Researcher: The target is a cupin from Burkholderiales, possibly one domain of a larger protein, and the site is a patch of strands and neighbouring loops. The binder is a nanobody.

Target sequence: MALDHLLPGQTQALVPEGPLPTEFESRALFKGEDLEVMLLLMPEGRRMLDHRVDGEITMQCIKGCVDVISHALGEPDPRPKARLTEGELMYLQRGEPHQLLAVVGSVVLLTIALRKN

Starting nanobody: QVQLQESGGGLVQAGGSLRLSCAASERTFSLLDMGWYRQAPGKEREFVATIIRNGKPFYADSVKGRFTISRDNAKNTVYLQMNSLKPEDTAVYYCAAQDTRYNRFKTYWGQGTQVTVSS

The two are predicted to dock like this:
């Protein structure tokens, strides 16, 4: 359930107090001039389908365990690129495609550096 | 190449317990993420539990609170203690190993051991 974006100076807990939702949810915590920060709430076994963003990205596992899957251009091999657990972060370059698989129910924080003209 | 050998499967009544073991032929066993998956007839293989190399366990929601995964690095062995078994737990259980330190890591599989829970 997406609600209001954070205003400057406001705080918010990243891990929901109750159970994770039964469906995959993504919600922007805020989108400023230079940054967008999003929270992914991923039920066990759910995938974030292939994404690419025109900006650099960090992915931080806040809770749980996710596999990062790379489907490089023309590459037939779906093997995971990396596994992220709590306290771990992965950096992705501008435009790098990625897919996530939640091994268990997981919370992932995305920080996106917005490209400027 | 990692070779994995499961044992401990069998027939048990609902509410009962079993302990599965998986021995690995790998001298770097302590650096592997170890896990258990299961496959019931006509269904896809599904995640049950994993214990990553630092010892932290993760469980599928369907088994949380009933199953416990553990590892003994000195014996190159991972265990799955299965309590409060239900007929829905009936499946072939596969041991899995992953070296998640490396890019494009793969899963090594054992041959599986049958667990059957009667009502």
């Amino acid at each position: 359930m997406a609600l209001d974006h954070l205003l400057p100076g406001q705080t918010q807990a990243l891990v929901p107090e109750g159970p994770l939702p039964t469906e995959f949810e993504s919600r922007a915590l805020f989108k400023g001039e230079d940054l967008e920060v999003m929270l992914l709430l991923m039920p066990e076994g759910r995938r974030m389908l292939d994404h690419r963003v025109d900006g650099e990205i960090t992915m931080q596992c806040i809770k749980g365990c996710v596999d990062v899957i790379s489907h490089a251009l023309g590459e037939p091999d779906p093997r995971p690129k990396a596994r992220l657990t709590e306290g771990e972060l992965m950096y992705l370059q501008r435009g790098e495609p990625h897919q996530l698989l939640a091994v268990v129910g997981s919370v992932v924080l995305l920080t996106i550096a917005l490209r400027k003209n | 190449q990692v070779q994995l050998q499961e044992s401990g499967g069998g027939l048990v009544q609902a509410g009962g317990s079993l302990r599965l073991s998986c021995a690995a032929s790998e001298r770097t066993f302590s650096l592997l993420d170890m896990g258990w998956y299961r496959q019931a007839p006509g269904k896809e293989r599904e995640f049950v539990a994993t214990i990553i190399r630092n010892g932290k366990p993760f469980y599928a929601d369907s088994v949380k609170g009933r199953f416990t995964i553990s590892r003994d690095n000195a014996k190159n062995t991972v265990y799955l203690q299965m309590n409060s078994l239900k007929p829905e737990d009936t499946a072939v259980y596969y041991c899995a190993a992953q070296d998640t330190r490396y890019n494009r890591f793969k899963t090594y599989w054992g041959q599986g051991t049958q667990v059957t829970v009667s009502s």

How do they meet?

Modeller: The structures here are predicted, and every outcome comes from comparing computed interfaces, with nothing measured. Numbering runs sequentially along each chain and follows no antibody scheme. The site includes the target's strand residues C65, D67, P80 to R83, T85 and M90, and its loop residues E44, E86, V103 and V104. The nanobody's CDR3 lies along P80 to R83, its CDR2 reaches T85 and E86, and its framework covers V103 and V104.

Researcher: In the binder's CDR3, Q98 hydrogen-bonds to target R83. What does Q98S do?

Modeller: It ranks worse, so the start remains the current lead. The design cannot be placed reliably on the target. Serine may be too short to reach where glutamine does.

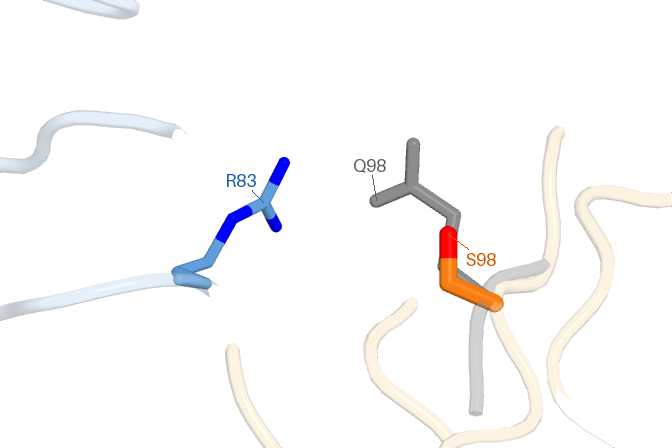
Q98S overlaid on the earlier pose, with the old side chain gray, the new one orange and target R83 blue. Dashes in these pictures mark polar contacts in a single prediction; the text counts only contacts that most of the models share.

Researcher: K106, also in CDR3, only grazes target R79. How does K106E fare?

Modeller: This design ranks worse than the start and has no dependable pose. Such a marginal contact does not explain the result.

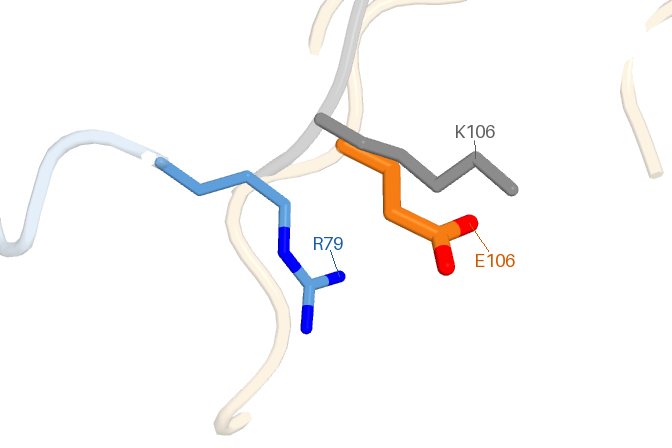
K106E overlaid on the earlier pose, beside target R79.

Researcher: F58 in CDR2 rests against target G64, C65, T85 and V104. What about F58L?

Modeller: It ranks better and becomes the current lead. Leucine keeps the contact with C65, and binder R53 gains a salt bridge to target E88. A smaller hydrophobic side chain may let CDR2 settle more comfortably, even though it touches less.

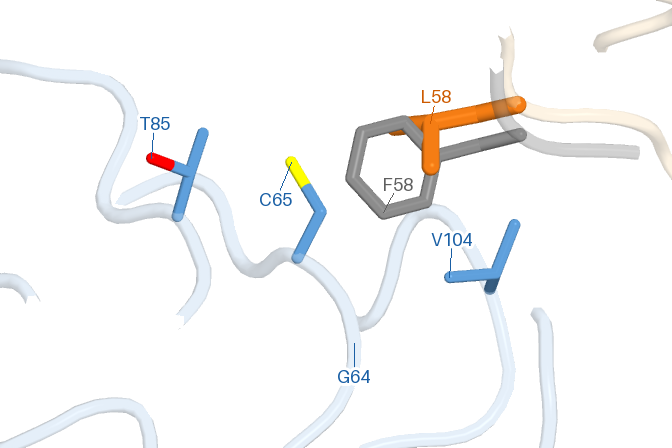
F58L with target G64, C65, T85 and V104.

Researcher: D33 in CDR1 forms a salt bridge with target R83. What follows from D33R?

Modeller: The mutation is expected to reduce affinity greatly, and no clear binding mode emerges. The likely cause is that an attractive charge pair gives way to arginine facing arginine.

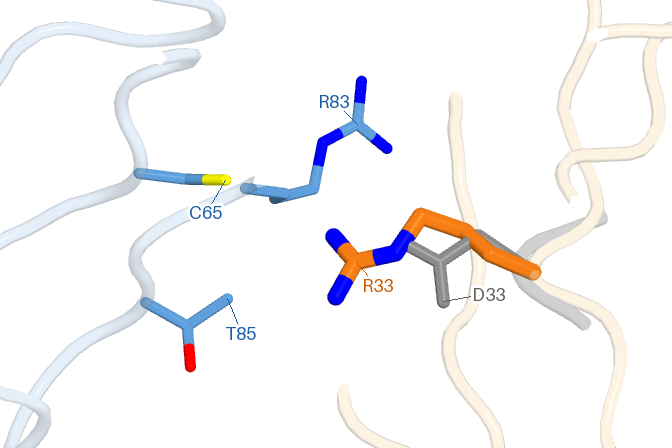
D33R overlaid on the earlier pose, near target C65, R83 and T85.

Researcher: In the current lead, F105 of CDR3 lies against target D67 and P80 through R83. And F105R?

Modeller: That ranks far worse, with its placement uncertain. Arginine could in principle pair with D67, but it probably replaces the ring's packing poorly, and it brings positive charge near target K81 and R83.

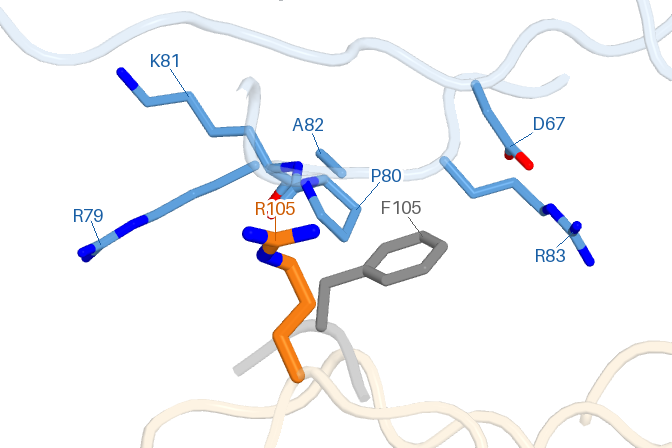
F105R overlaid on the earlier pose, with target D67 and R79 through R83.

Researcher: Y102 in CDR3 contacts target K81 and M90. How does Y102P compare?

Modeller: It ranks worse than the current lead. Proline only brushes K81 and leaves M90. Its ring restricts the backbone, which may not suit this loop.

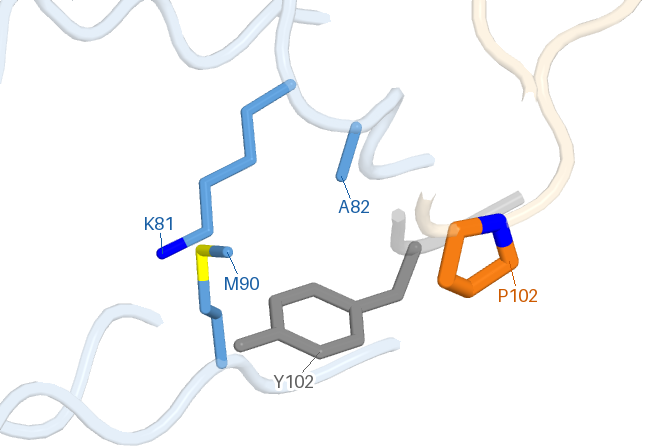
Y102P with target K81, A82 and M90.

Researcher: What if that tyrosine beside K81 and M90 becomes tryptophan, Y102W?

Modeller: The design ranks worse. Tryptophan lies against target K81, A82 and M90, so lost contact is not the explanation. Its bulk may be awkward for the loop.

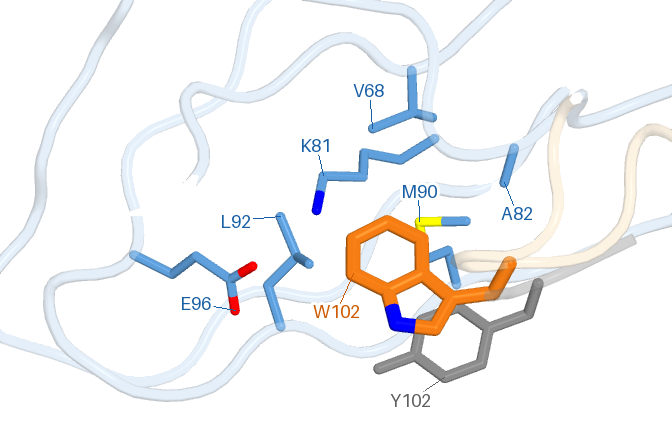
Y102W with target residues including K81, A82 and M90.

Researcher: And Y102S, from the same tyrosine?

Modeller: The ranking is essentially unchanged, and the current lead keeps tyrosine. Serine makes only glancing contact with target K81 and A82, which suggests that the ring's packing contributes little.

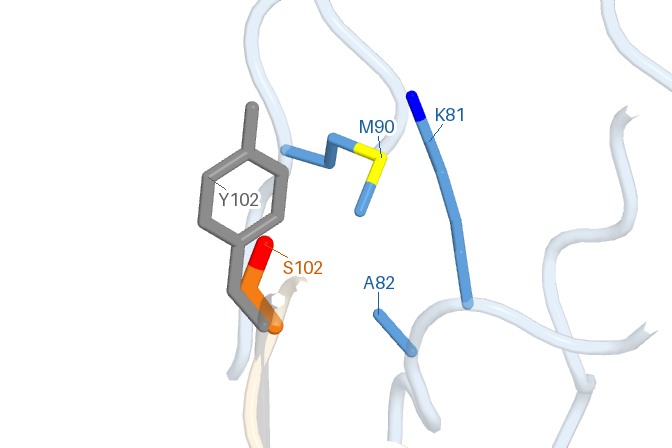
Y102S with target K81, A82 and M90.

Researcher: R53 in CDR2 has that salt bridge to target E88. What happens with R53W?

Modeller: A large reduction in affinity is expected, and the pose is unresolved. The mutation removes a charge and adds a bulky ring near an acidic residue. Either could matter, and this design cannot separate them.

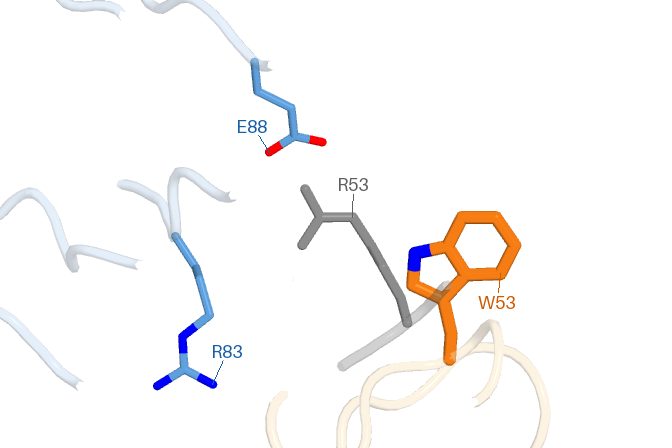
R53W overlaid on the earlier pose, near target R83 and E88.

Researcher: Back at binder Y102, next to target K81 and M90, what does Y102I give?

Modeller: A design that ranks worse. Isoleucine contacts target A82 instead. Since serine is tolerated while proline, tryptophan and isoleucine are not, loop shape or a polar hydroxyl may matter more than packing, though the contacts do not settle it.

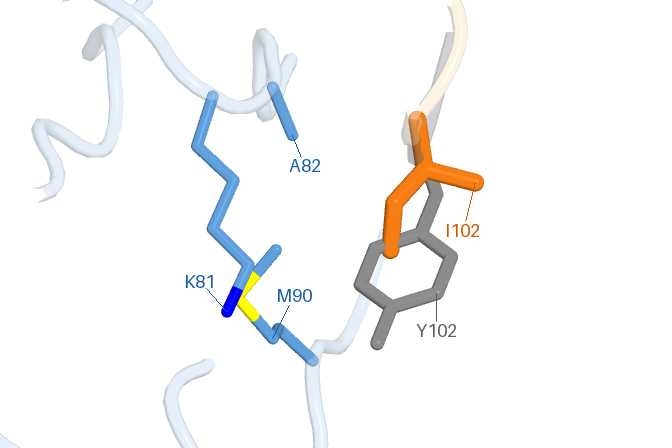
Y102I with target K81, A82 and M90.

Researcher: I52 in CDR2 sits against target T85. How does I52T do?

Modeller: It ranks far worse and yields no trustworthy pose. Threonine keeps the branched shape but is smaller and more polar, so it probably offers too little hydrophobic surface to T85.

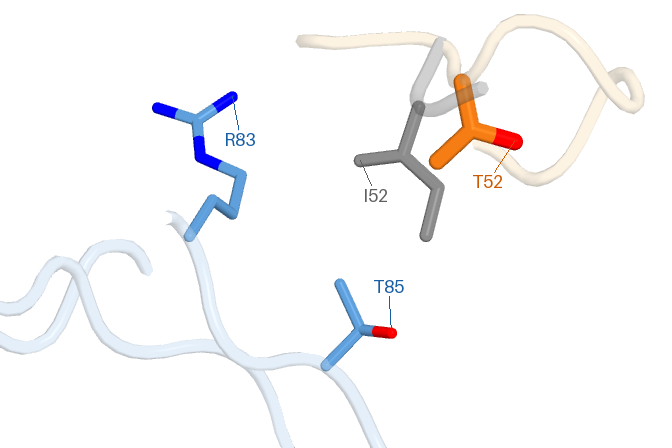
I52T overlaid on the earlier pose, near target R83 and T85.

Researcher: And I52L, at the same contact with T85?

Modeller: This is expected to enhance affinity, and the current lead becomes I52L+F58L. Leucine still meets T85, perhaps fitting better because it branches farther from the backbone. The bridge from binder R53 to target E88 disappears, so its loss alone seems unlikely to explain R53W.

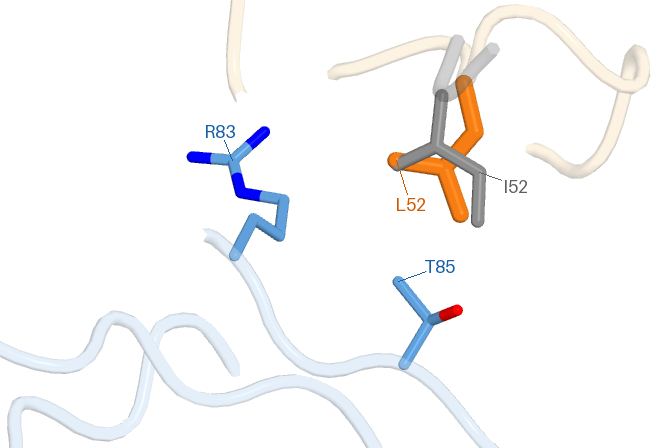
I52L with target R83 and T85.

Researcher: Binder F105 still covers target D67 and P80 through R83. What is the effect of F105W?

Modeller: The design ranks better, making I52L+F58L+F105W the current lead. Tryptophan rests on D67, P80, A82 and R83, and its broader ring plausibly covers that surface more snugly. Binder Q98 loses its hydrogen bond to R83, so that bond appears dispensable here.

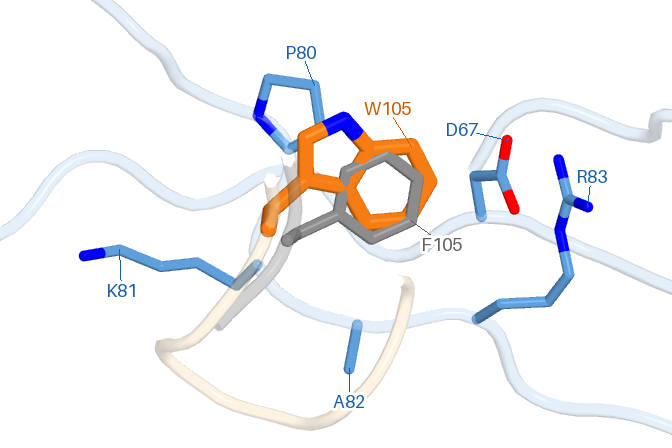
F105W with target D67 and P80 through R83.

Researcher: With that tryptophan on D67, P80, A82 and R83, how does W105V compare?

Modeller: It ranks far worse, and the nanobody has no well-defined position. Valine is hydrophobic but probably much too short to span the patch.

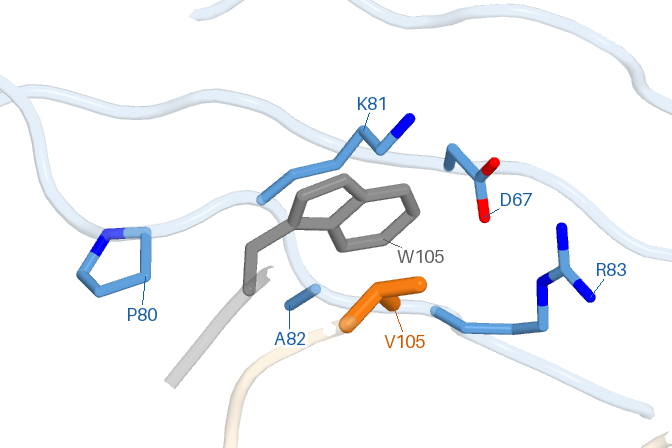
W105V with target D67 and P80 through R83.

Researcher: Binder L52 now touches target T85. What about L52E?

Modeller: It is expected to reduce affinity sharply, with no reliable pose. Burying a charge against T85 would likely be costly. Together with threonine, this points to a need for a nonpolar side chain.

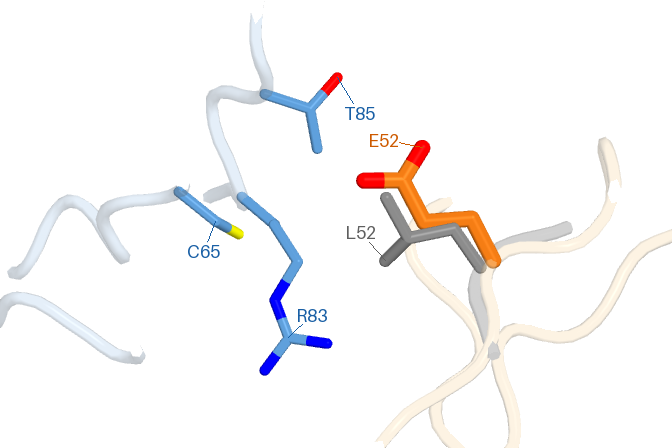
L52E overlaid on the earlier pose, near target C65, R83 and T85.

Researcher: W105M changes the CDR3 residue lying on target D67, P80, A82 and R83. Where does it rank?

Modeller: Far worse than the current lead, and its arrangement on the target is uncertain. Methionine is longer than valine, but a flexible chain presumably cannot stand in for a flat, rigid ring.

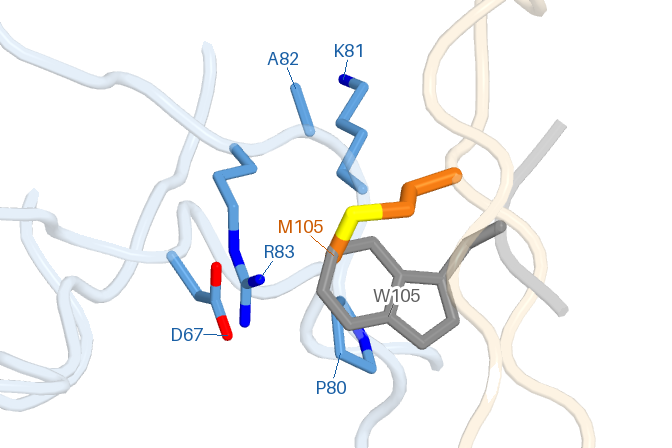
W105M with target D67 and P80 through R83.

Researcher: And W105Y, on that same patch?

Modeller: It also ranks far worse. Yet tyrosine contacts target D67, P80, K81 and A82 and hydrogen-bonds to D67 and R83, while binder Q98 regains its bond to R83. These contacts do not explain the drop. Since phenylalanine and tryptophan both serve here, the hydroxyl may cost more to accommodate than its bonds return.

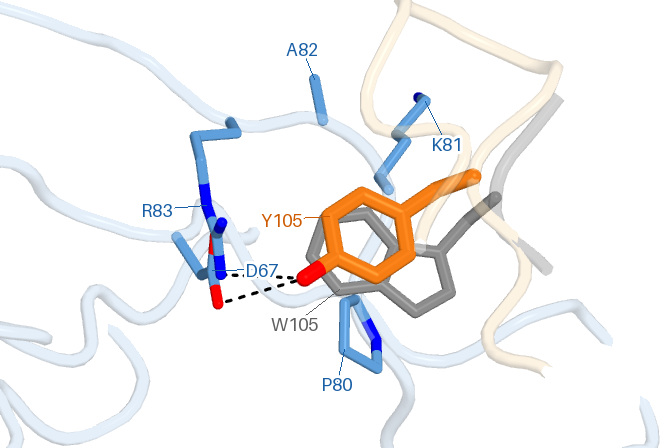
W105Y with target D67 and P80 through R83.

Researcher: N103 in CDR3 hydrogen-bonds to target K81, both backbone to backbone and through its side chain. What does N103D change?

Modeller: It ranks about level, so the current lead keeps asparagine. Aspartate preserves the backbone bond and forms a salt bridge with K81. The cost of taking water away from the charges may offset their attraction.

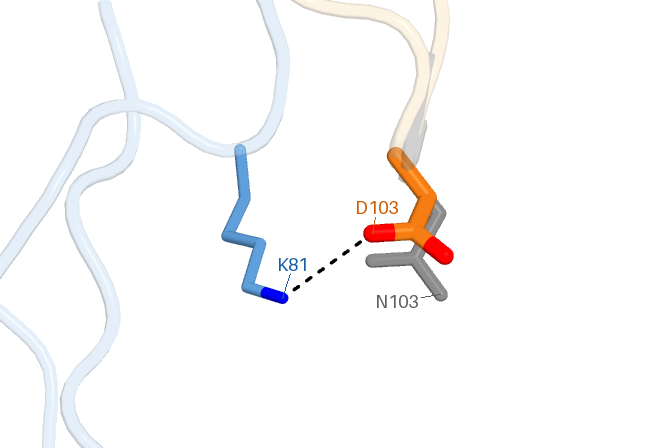
N103D with target K81.

Researcher: T100 in CDR3 leans on target R83, and their backbones are hydrogen-bonded. How does T100G fare?

Modeller: The design ranks far worse and lacks a convincing pose. Glycine can still make backbone bonds, so the likelier causes are lost side-chain packing and a floppier loop.

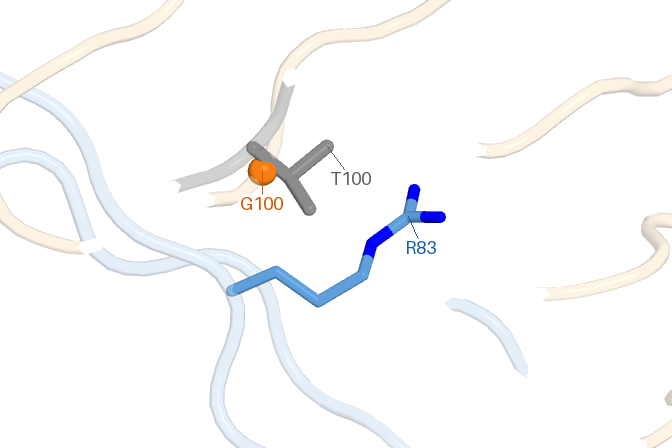
T100G with target R83.

Researcher: Which design is best overall?

Modeller: I52L+F58L+F105W, which ranks far better than the start. Its interface is predicted with moderate confidence, and whether it really binds is unknown.

Final nanobody: QVQLQESGGGLVQAGGSLRLSCAASERTFSLLDMGWYRQAPGKEREFVATILRNGKPLYADSVKGRFTISRDNAKNTVYLQMNSLKPEDTAVYYCAAQDTRYNRWKTYWGQGTQVTVSS

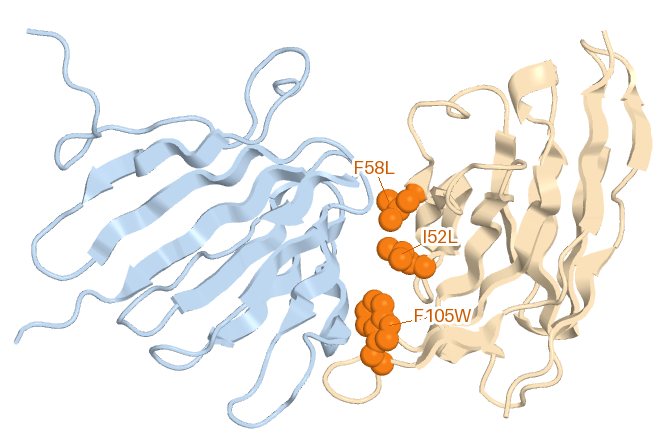
The whole final complex, with the target pale blue, the binder pale orange and the side chains of I52L+F58L+F105W as orange spheres.

Researcher: What does this target want from a binder?

Modeller: The predictions favor an interface built around target R83 and its strand. On the binder, that means acidic D33 opposite R83, T100 and N103 pairing with the strand's backbone, and tryptophan at 105 over target D67, P80, A82 and R83. In CDR2 they favor leucine at 52 against target T85 and leucine at 58 against target C65 and V104. Binder F47 on target V103 and V104, K56 paired with target E86, and D61 beside target E44 also persist, though no mutation tests them.

They disfavor positive charge at binder position 33, polar or charged residues at 52, glycine at 100, and tyrosine or nonaromatic side chains at 105. They also favor keeping R53, Q98 and K106 over the replacements tried. Position 102 accepts tyrosine or serine more readily than proline, isoleucine or tryptophan. An added hydrogen bond or salt bridge does not by itself enhance predicted affinity here, where the gains come from adjusting the size and shape of hydrophobic side chains.